Biochemist: The target is a DUF4160 domain-containing protein: MPQILRIGPYTIYFWSNENNPLEPIHVHIAEGTPSENATKIWITSTGKTLLSNNSSHIPDRILRKIMRIIESNSAAIIEKWINQFGEIRYFC

The starting nanobody is: EVQLVESGGGLVQPGRSLTLSCAASGFTSSINNVGWYRQAPGKQRELVAAIVDGEAYYADSVKGRFTISRDNAKNSIYLQMNSLRPEDTALYYCAAGEDHYTYDYWGQGTQVTVSS

This is the structural model for those sequences.
Amino acid sequence: MPQILRIGPYTIYFWSNENNPLEPIHVHIAEGTPSENATKIWITSTGKTLLSNNSSHIPDRILRKIMRIIESNSAAIIEKWINQFGEIRYFC
Amino acid sequence: EVQLVESGGGLVQPGRSLTLSCAASGFTSSINNVGWYRQAPGKQRELVAAIVDGEAYYADSVKGRFTISRDNAKNSIYLQMNSLRPEDTALYYCAAGEDHYTYDYWGQGTQVTVSS
């Protein structure tokens, strides 16, 4: 499971086994240990972030900050995704 | 104050269509992000469709079947739902925000039930 970024107590990651079937590129945000109830963020084909759900209930102020940082790193995240799965689809 | 009110939900058979409407009041021209989310029983609320800076985005499970649109003259947001399936059964929420990260305003939801 690649950990992409750490921002304070928050870990940004994607699951390495998301290729059956492969979802559009996304990342999760969890406080501490990764979980199934982690907040999910889509990365768009233009490098923006779009909230899928905030299941971890990250405060909006913090979530906005994290999503901006994810956008700033979108090229690196896309590269890691392609390296992991060999292909990419975008939710949008 | 901004308020969002959904309508158009109901009980329909599989394969039929529904149009959901979201009437917005108190909006300024600075609200650029609108969307539809749904929550099925026992599941987390999840994105269905969104308009961000004029571009429409869809969850894979609804792509090709659902269409989101906005009518700024009527201050209304729509979700056209075609070829409905039992798994589309959920409480559908309209949402709007000033940026594309989070949504500041949510409706109370309209129930869609797809059952034979």

Where do they meet?

Structural biologist: All structures here are computed, and every verdict on binding rests on a prediction about the interface, not a measurement. Numbering is sequential along each chain, without an antibody scheme.

The binder's framework residues Y37 and L47 hydrogen-bond to the backbone of a target strand at L51 and S52. In CDR2, D53 forms a salt bridge with target K48, and Y57 rests against target L50 and C92. CDR3 meets the target helix carrying R64, M67, R68 and E71.

Biochemist: What happens in the first step, with binder mutations A56T and Y103F?

Structural biologist: Predicted affinity decreases. Beforehand, A56 in CDR2 has no stable contact and Y103 in CDR3 only grazes target L50. The mutant cannot be placed reliably, so the cause is unclear. The starting sequence remains the working design.

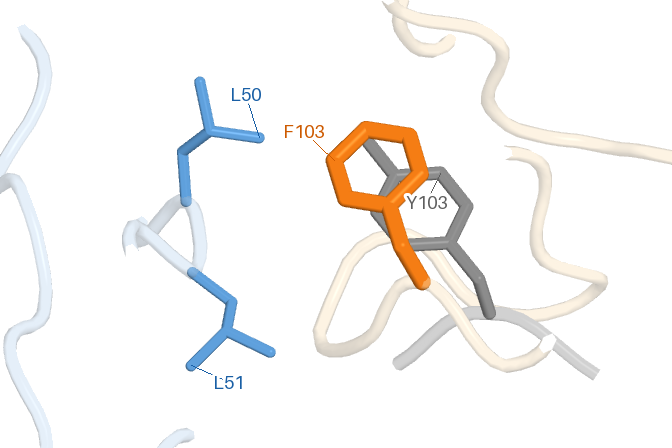
Y103F beside target L50 and L51, with the old side chain gray, the new one orange and target residues blue. Only one of the repeated predictions is pictured each time, with dashes for its possible hydrogen bonds; the discussion ignores those that don't recur across predictions.

Biochemist: What about Y58A with H100T?

Structural biologist: That pair scores above the start and becomes the working design. Position 58 in CDR2 brushes target F91 either way. In CDR3, H100 lies against target K48 and hydrogen-bonds to E71, whereas threonine just reaches target T49. Binder Y103 settles onto target L50, while binder D99 loses its salt bridge to R64. Smaller side chains may let the loops seat better, but neither mutation can be credited alone.

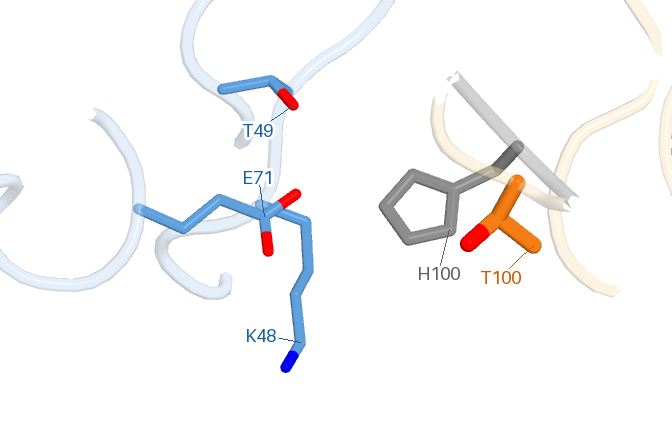
H100T with target K48, T49 and E71.

Biochemist: And A58Y together with T102Y?

Structural biologist: This is expected to be a weaker binder, so both are dropped. The restored Y58 hardly engages target F91. Y102 hydrogen-bonds to the backbone of target R64 and adds contact with M67, while its neighbour Y101 trades target R68 for K48. The ring may displace CDR3, or reverting position 58 may undo the earlier gain.

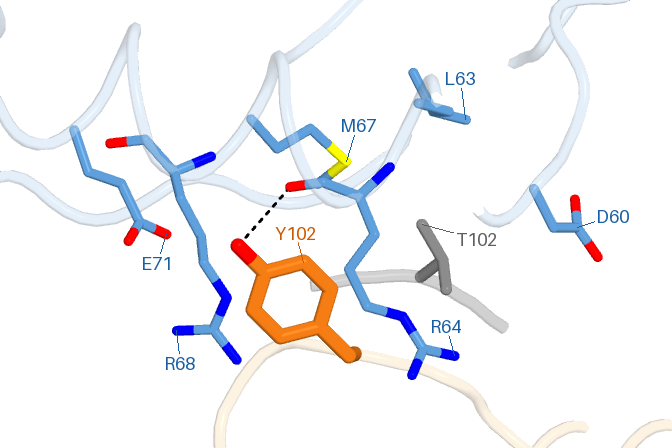
T102Y with target D60, L63, R64, M67, R68 and E71.

Biochemist: How do V52N and Y103F fare?

Structural biologist: Predicted affinity is far lower. In the working design, V52 leans on target C92 and Y103 on target L50; the mutant has no dependable pose. A polar asparagine may suit that nonpolar contact poorly, though Y103F could also contribute.

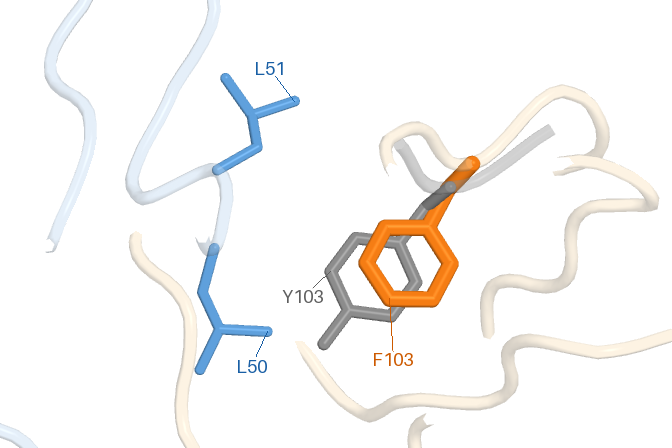
Y103F near target L50 and L51.

Biochemist: What do Y57I and A58M do?

Structural biologist: They score far below the working design. The Y57 ring lies against target F91 and C92, with A58 at the edge of F91. Branched isoleucine or long methionine may fit badly there, but no trustworthy arrangement emerges to check.

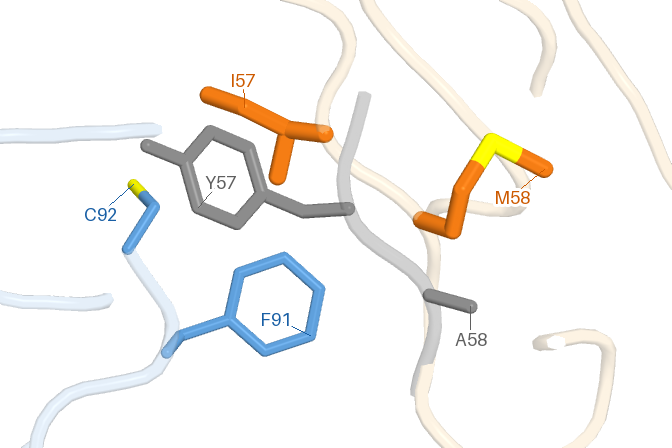
Y57I and A58M with target F91 and C92.

Biochemist: And E55K alone?

Structural biologist: Predicted affinity increases, and K55 joins A58 and T100 in the working design. Neither side chain makes a lasting target contact from this CDR2 position, so contacts don't explain the gain. The charge reversal might act at longer range or through loop shape.

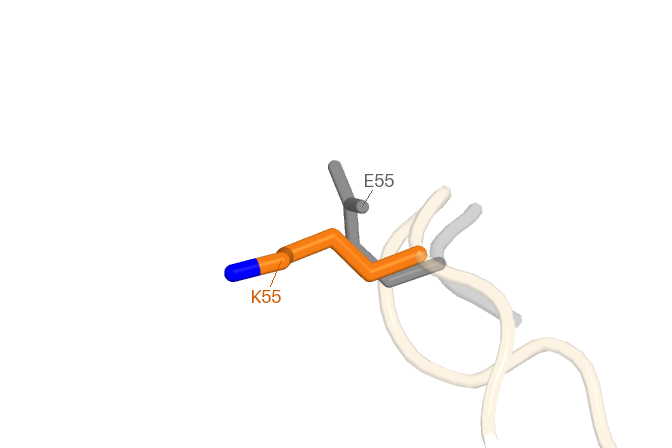
E55K, with no target residue near enough to draw.

Biochemist: What comes of A50M?

Structural biologist: It is expected to be a far weaker binder. A50 in CDR2 sits just within reach of target L50, and with methionine the binding geometry becomes uncertain. I infer there is little room for a longer side chain.

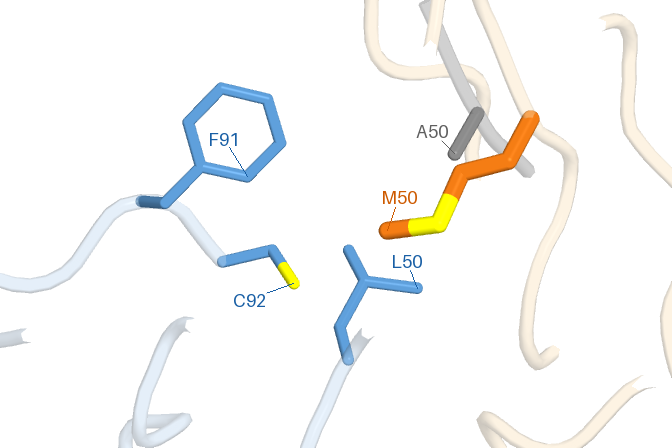
A50M with target L50, F91 and C92.

Biochemist: How about Y57W?

Structural biologist: Predicted affinity decreases sharply. Tyrosine fits against target F91 and C92, but the tryptophan variant finds no convincing placement. Being aromatic is evidently not enough, and the larger ring may crowd this patch.

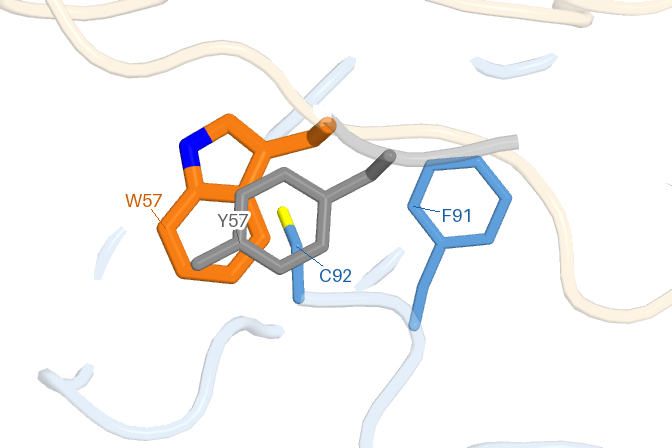
Y57W beside target F91 and C92.

Biochemist: What happens with T102E and D104W?

Structural biologist: Predicted affinity is about unchanged, and neither is kept. T102 hydrogen-bonds to target R64 and touches M67, while glutamate only skims R64. At binder position 104, a salt bridge to R64 gives way to tryptophan packing against it. That packing may compensate, or those polar contacts may contribute little.

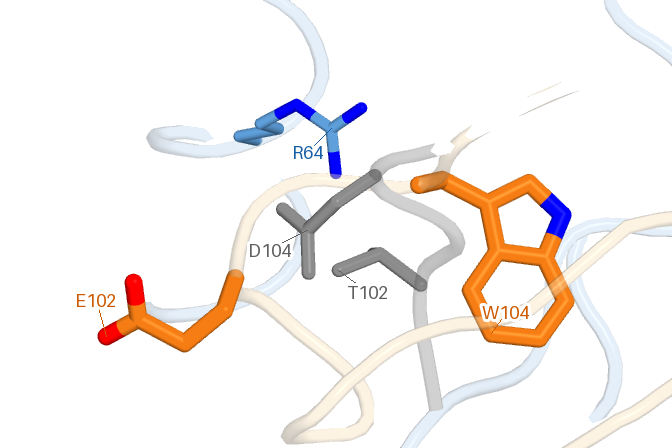
T102E and D104W with target R64, the old binder overlaid on the new pose.

Biochemist: And the step combining A58T and Y103F?

Structural biologist: It scores far below the working design. Position 58 still grazes target F91, and 103 still rests on target L50. Binder K63 even loses its unfavorable closeness to target R89, so the contacts don't account for the drop. Y103F recurs in losing pairs, but always with another mutation.

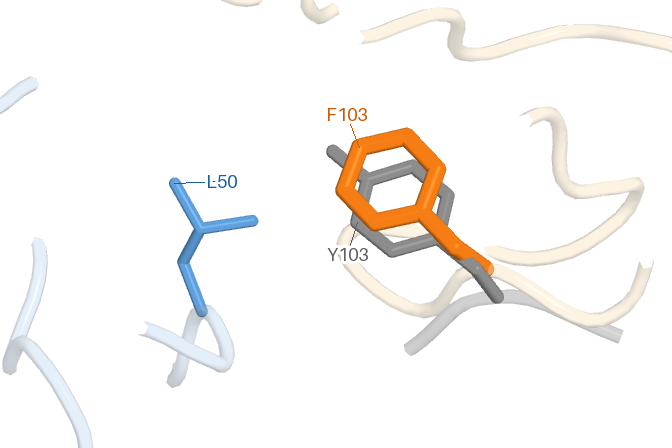
Y103F with target L50.

Biochemist: What about Y57L with T102Y?

Structural biologist: Predicted affinity is much lower. The pair alters two contact points, Y57 on target F91 and C92, and T102 on target R64 and M67. No reliable complex is predicted, and either mutation could be responsible.

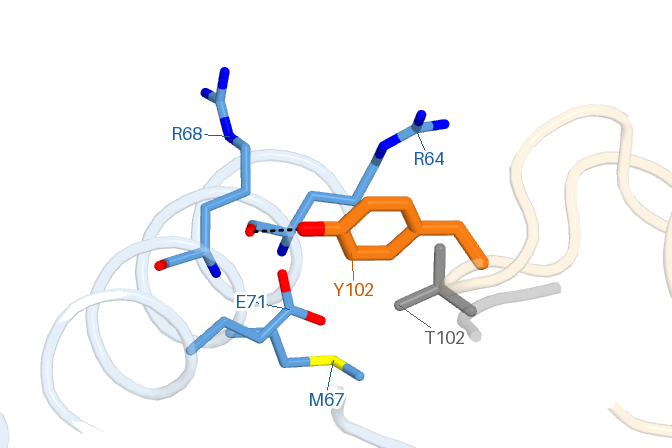
T102Y with target R64, M67, R68 and E71.

Biochemist: And Y57G with T102N?

Structural biologist: This is expected to be a far stronger binder, and both enter the working design. Glycine nearly gives up the tyrosine's contacts with target F91 and C92, but binder A50 now presses on target L50, and binder V52 on K48 and L50. N102 keeps a hydrogen bond and packing with target R64, losing M67. Removing the ring may let CDR2 settle closer, which isoleucine, leucine and tryptophan would not allow, although the two mutations are not separated.

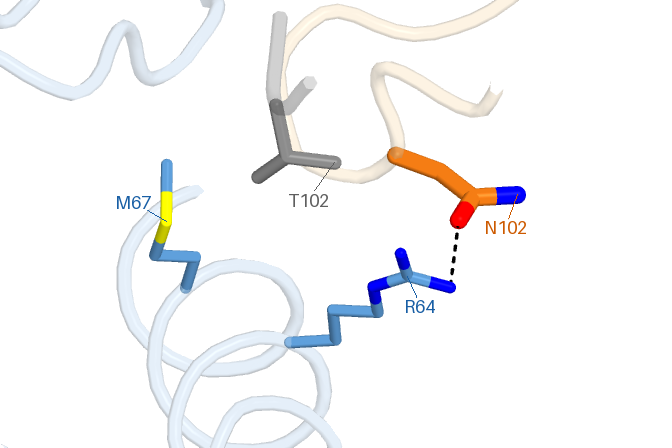
T102N with target R64 and M67.

Biochemist: What do T100Q and Y101T do?

Structural biologist: They score about level with the working design, which stays. Q100 loses threonine's hydrogen bond to the target T49 backbone and its contact with L50. T101 gives up target R68, retains M67 and E71, and gains its own hydrogen bond to T49. The loss and gain may cancel.

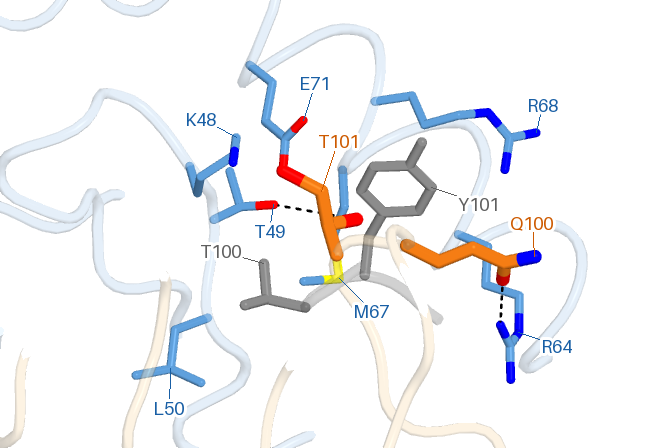
T100Q and Y101T with target residues including T49, L50, M67, R68 and E71.

Biochemist: How does A50Y fare?

Structural biologist: Predicted affinity decreases steeply. A50 now sits directly against target L50, and the tyrosine variant cannot be positioned with confidence. As with methionine, the likely trouble is bulk in a tight space.

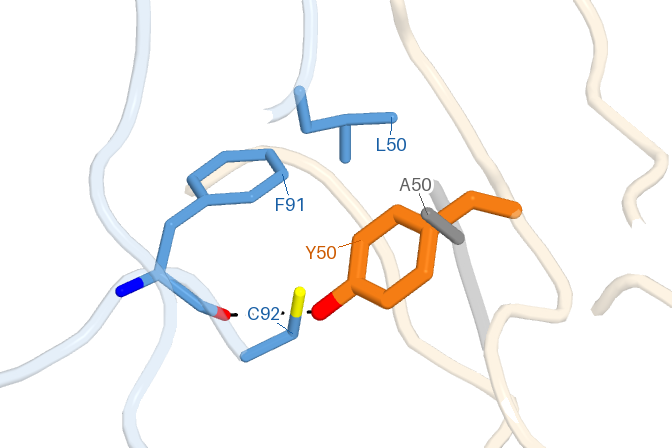
A50Y with target L50, F91 and C92.

Biochemist: And N102E?

Structural biologist: It is expected to bind about as well, so N102 stays. Glutamate loses the hydrogen bond to target R64 but still lies against it, and forms a salt bridge with target R68. The two arginines seem to offer comparable options for a polar side chain.

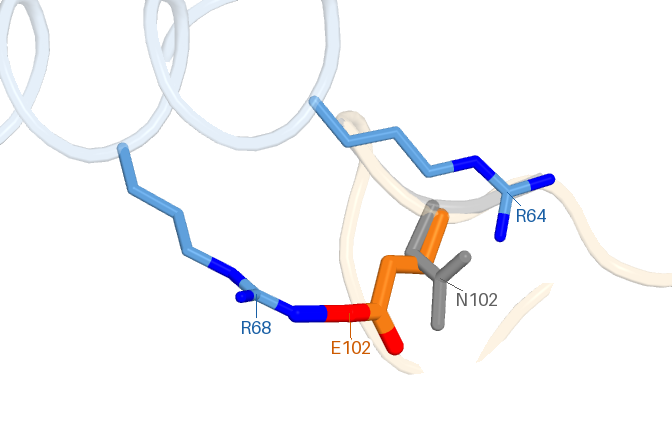
N102E with target R64 and R68.

Biochemist: What about K55R with Y103R?

Structural biologist: Predicted affinity hardly moves, and neither is carried forward. By now K55 touches target T46 and C92; arginine keeps C92 and hydrogen-bonds to target S45. R103 loses the tyrosine's contact with target L50. Either that contact is dispensable or R55 offsets its loss.

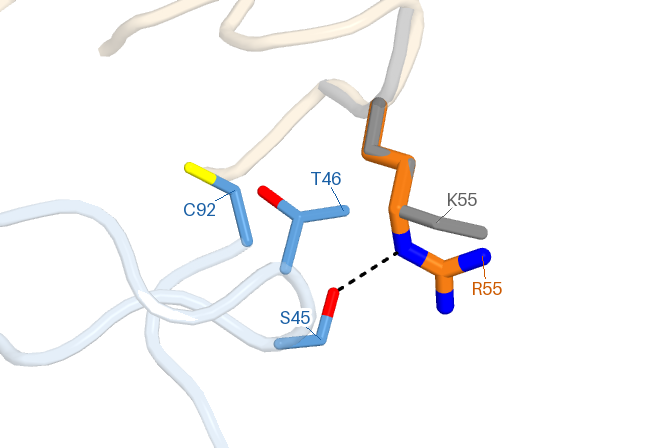
K55R with target S45, T46 and C92.

Biochemist: Which design is best overall?

Structural biologist: The one carrying E55K, Y57G, Y58A, H100T and T102N. It scores far above the start, with a confidently predicted interface: EVQLVESGGGLVQPGRSLTLSCAASGFTSSINNVGWYRQAPGKQRELVAAIVDGKAGAADSVKGRFTISRDNAKNSIYLQMNSLRPEDTALYYCAAGEDTYNYDYWGQGTQVTVSS

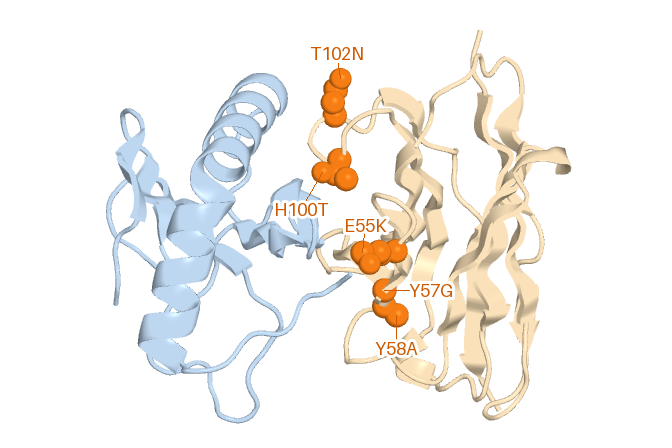
The final complex, with the target pale blue, the binder pale orange and side chains that differ from the start as orange spheres.

Biochemist: So what does this target want from a binder?

Structural biologist: The predictions favor close packing around target L50, supplied by binder L47, a small A50 and a nonpolar V52. The best design also retains binder Y37 against the strand backbone, and D53 and D60 paired with target K48 and R89, though these, like L47, are never varied.

In CDR2, the predictions prefer lysine to glutamate at 55, and favor designs with glycine at 57 and alanine at 58. In CDR3, they accept several ways of reaching target T49 and the helix, with a modest polar residue at 102 facing target R64. They disfavor bulk at 50 and tryptophan at 57. Less certainly, since these come only in pairs, they also argue against isoleucine or leucine at 57, asparagine at 52, tyrosine at 102 and phenylalanine at 103.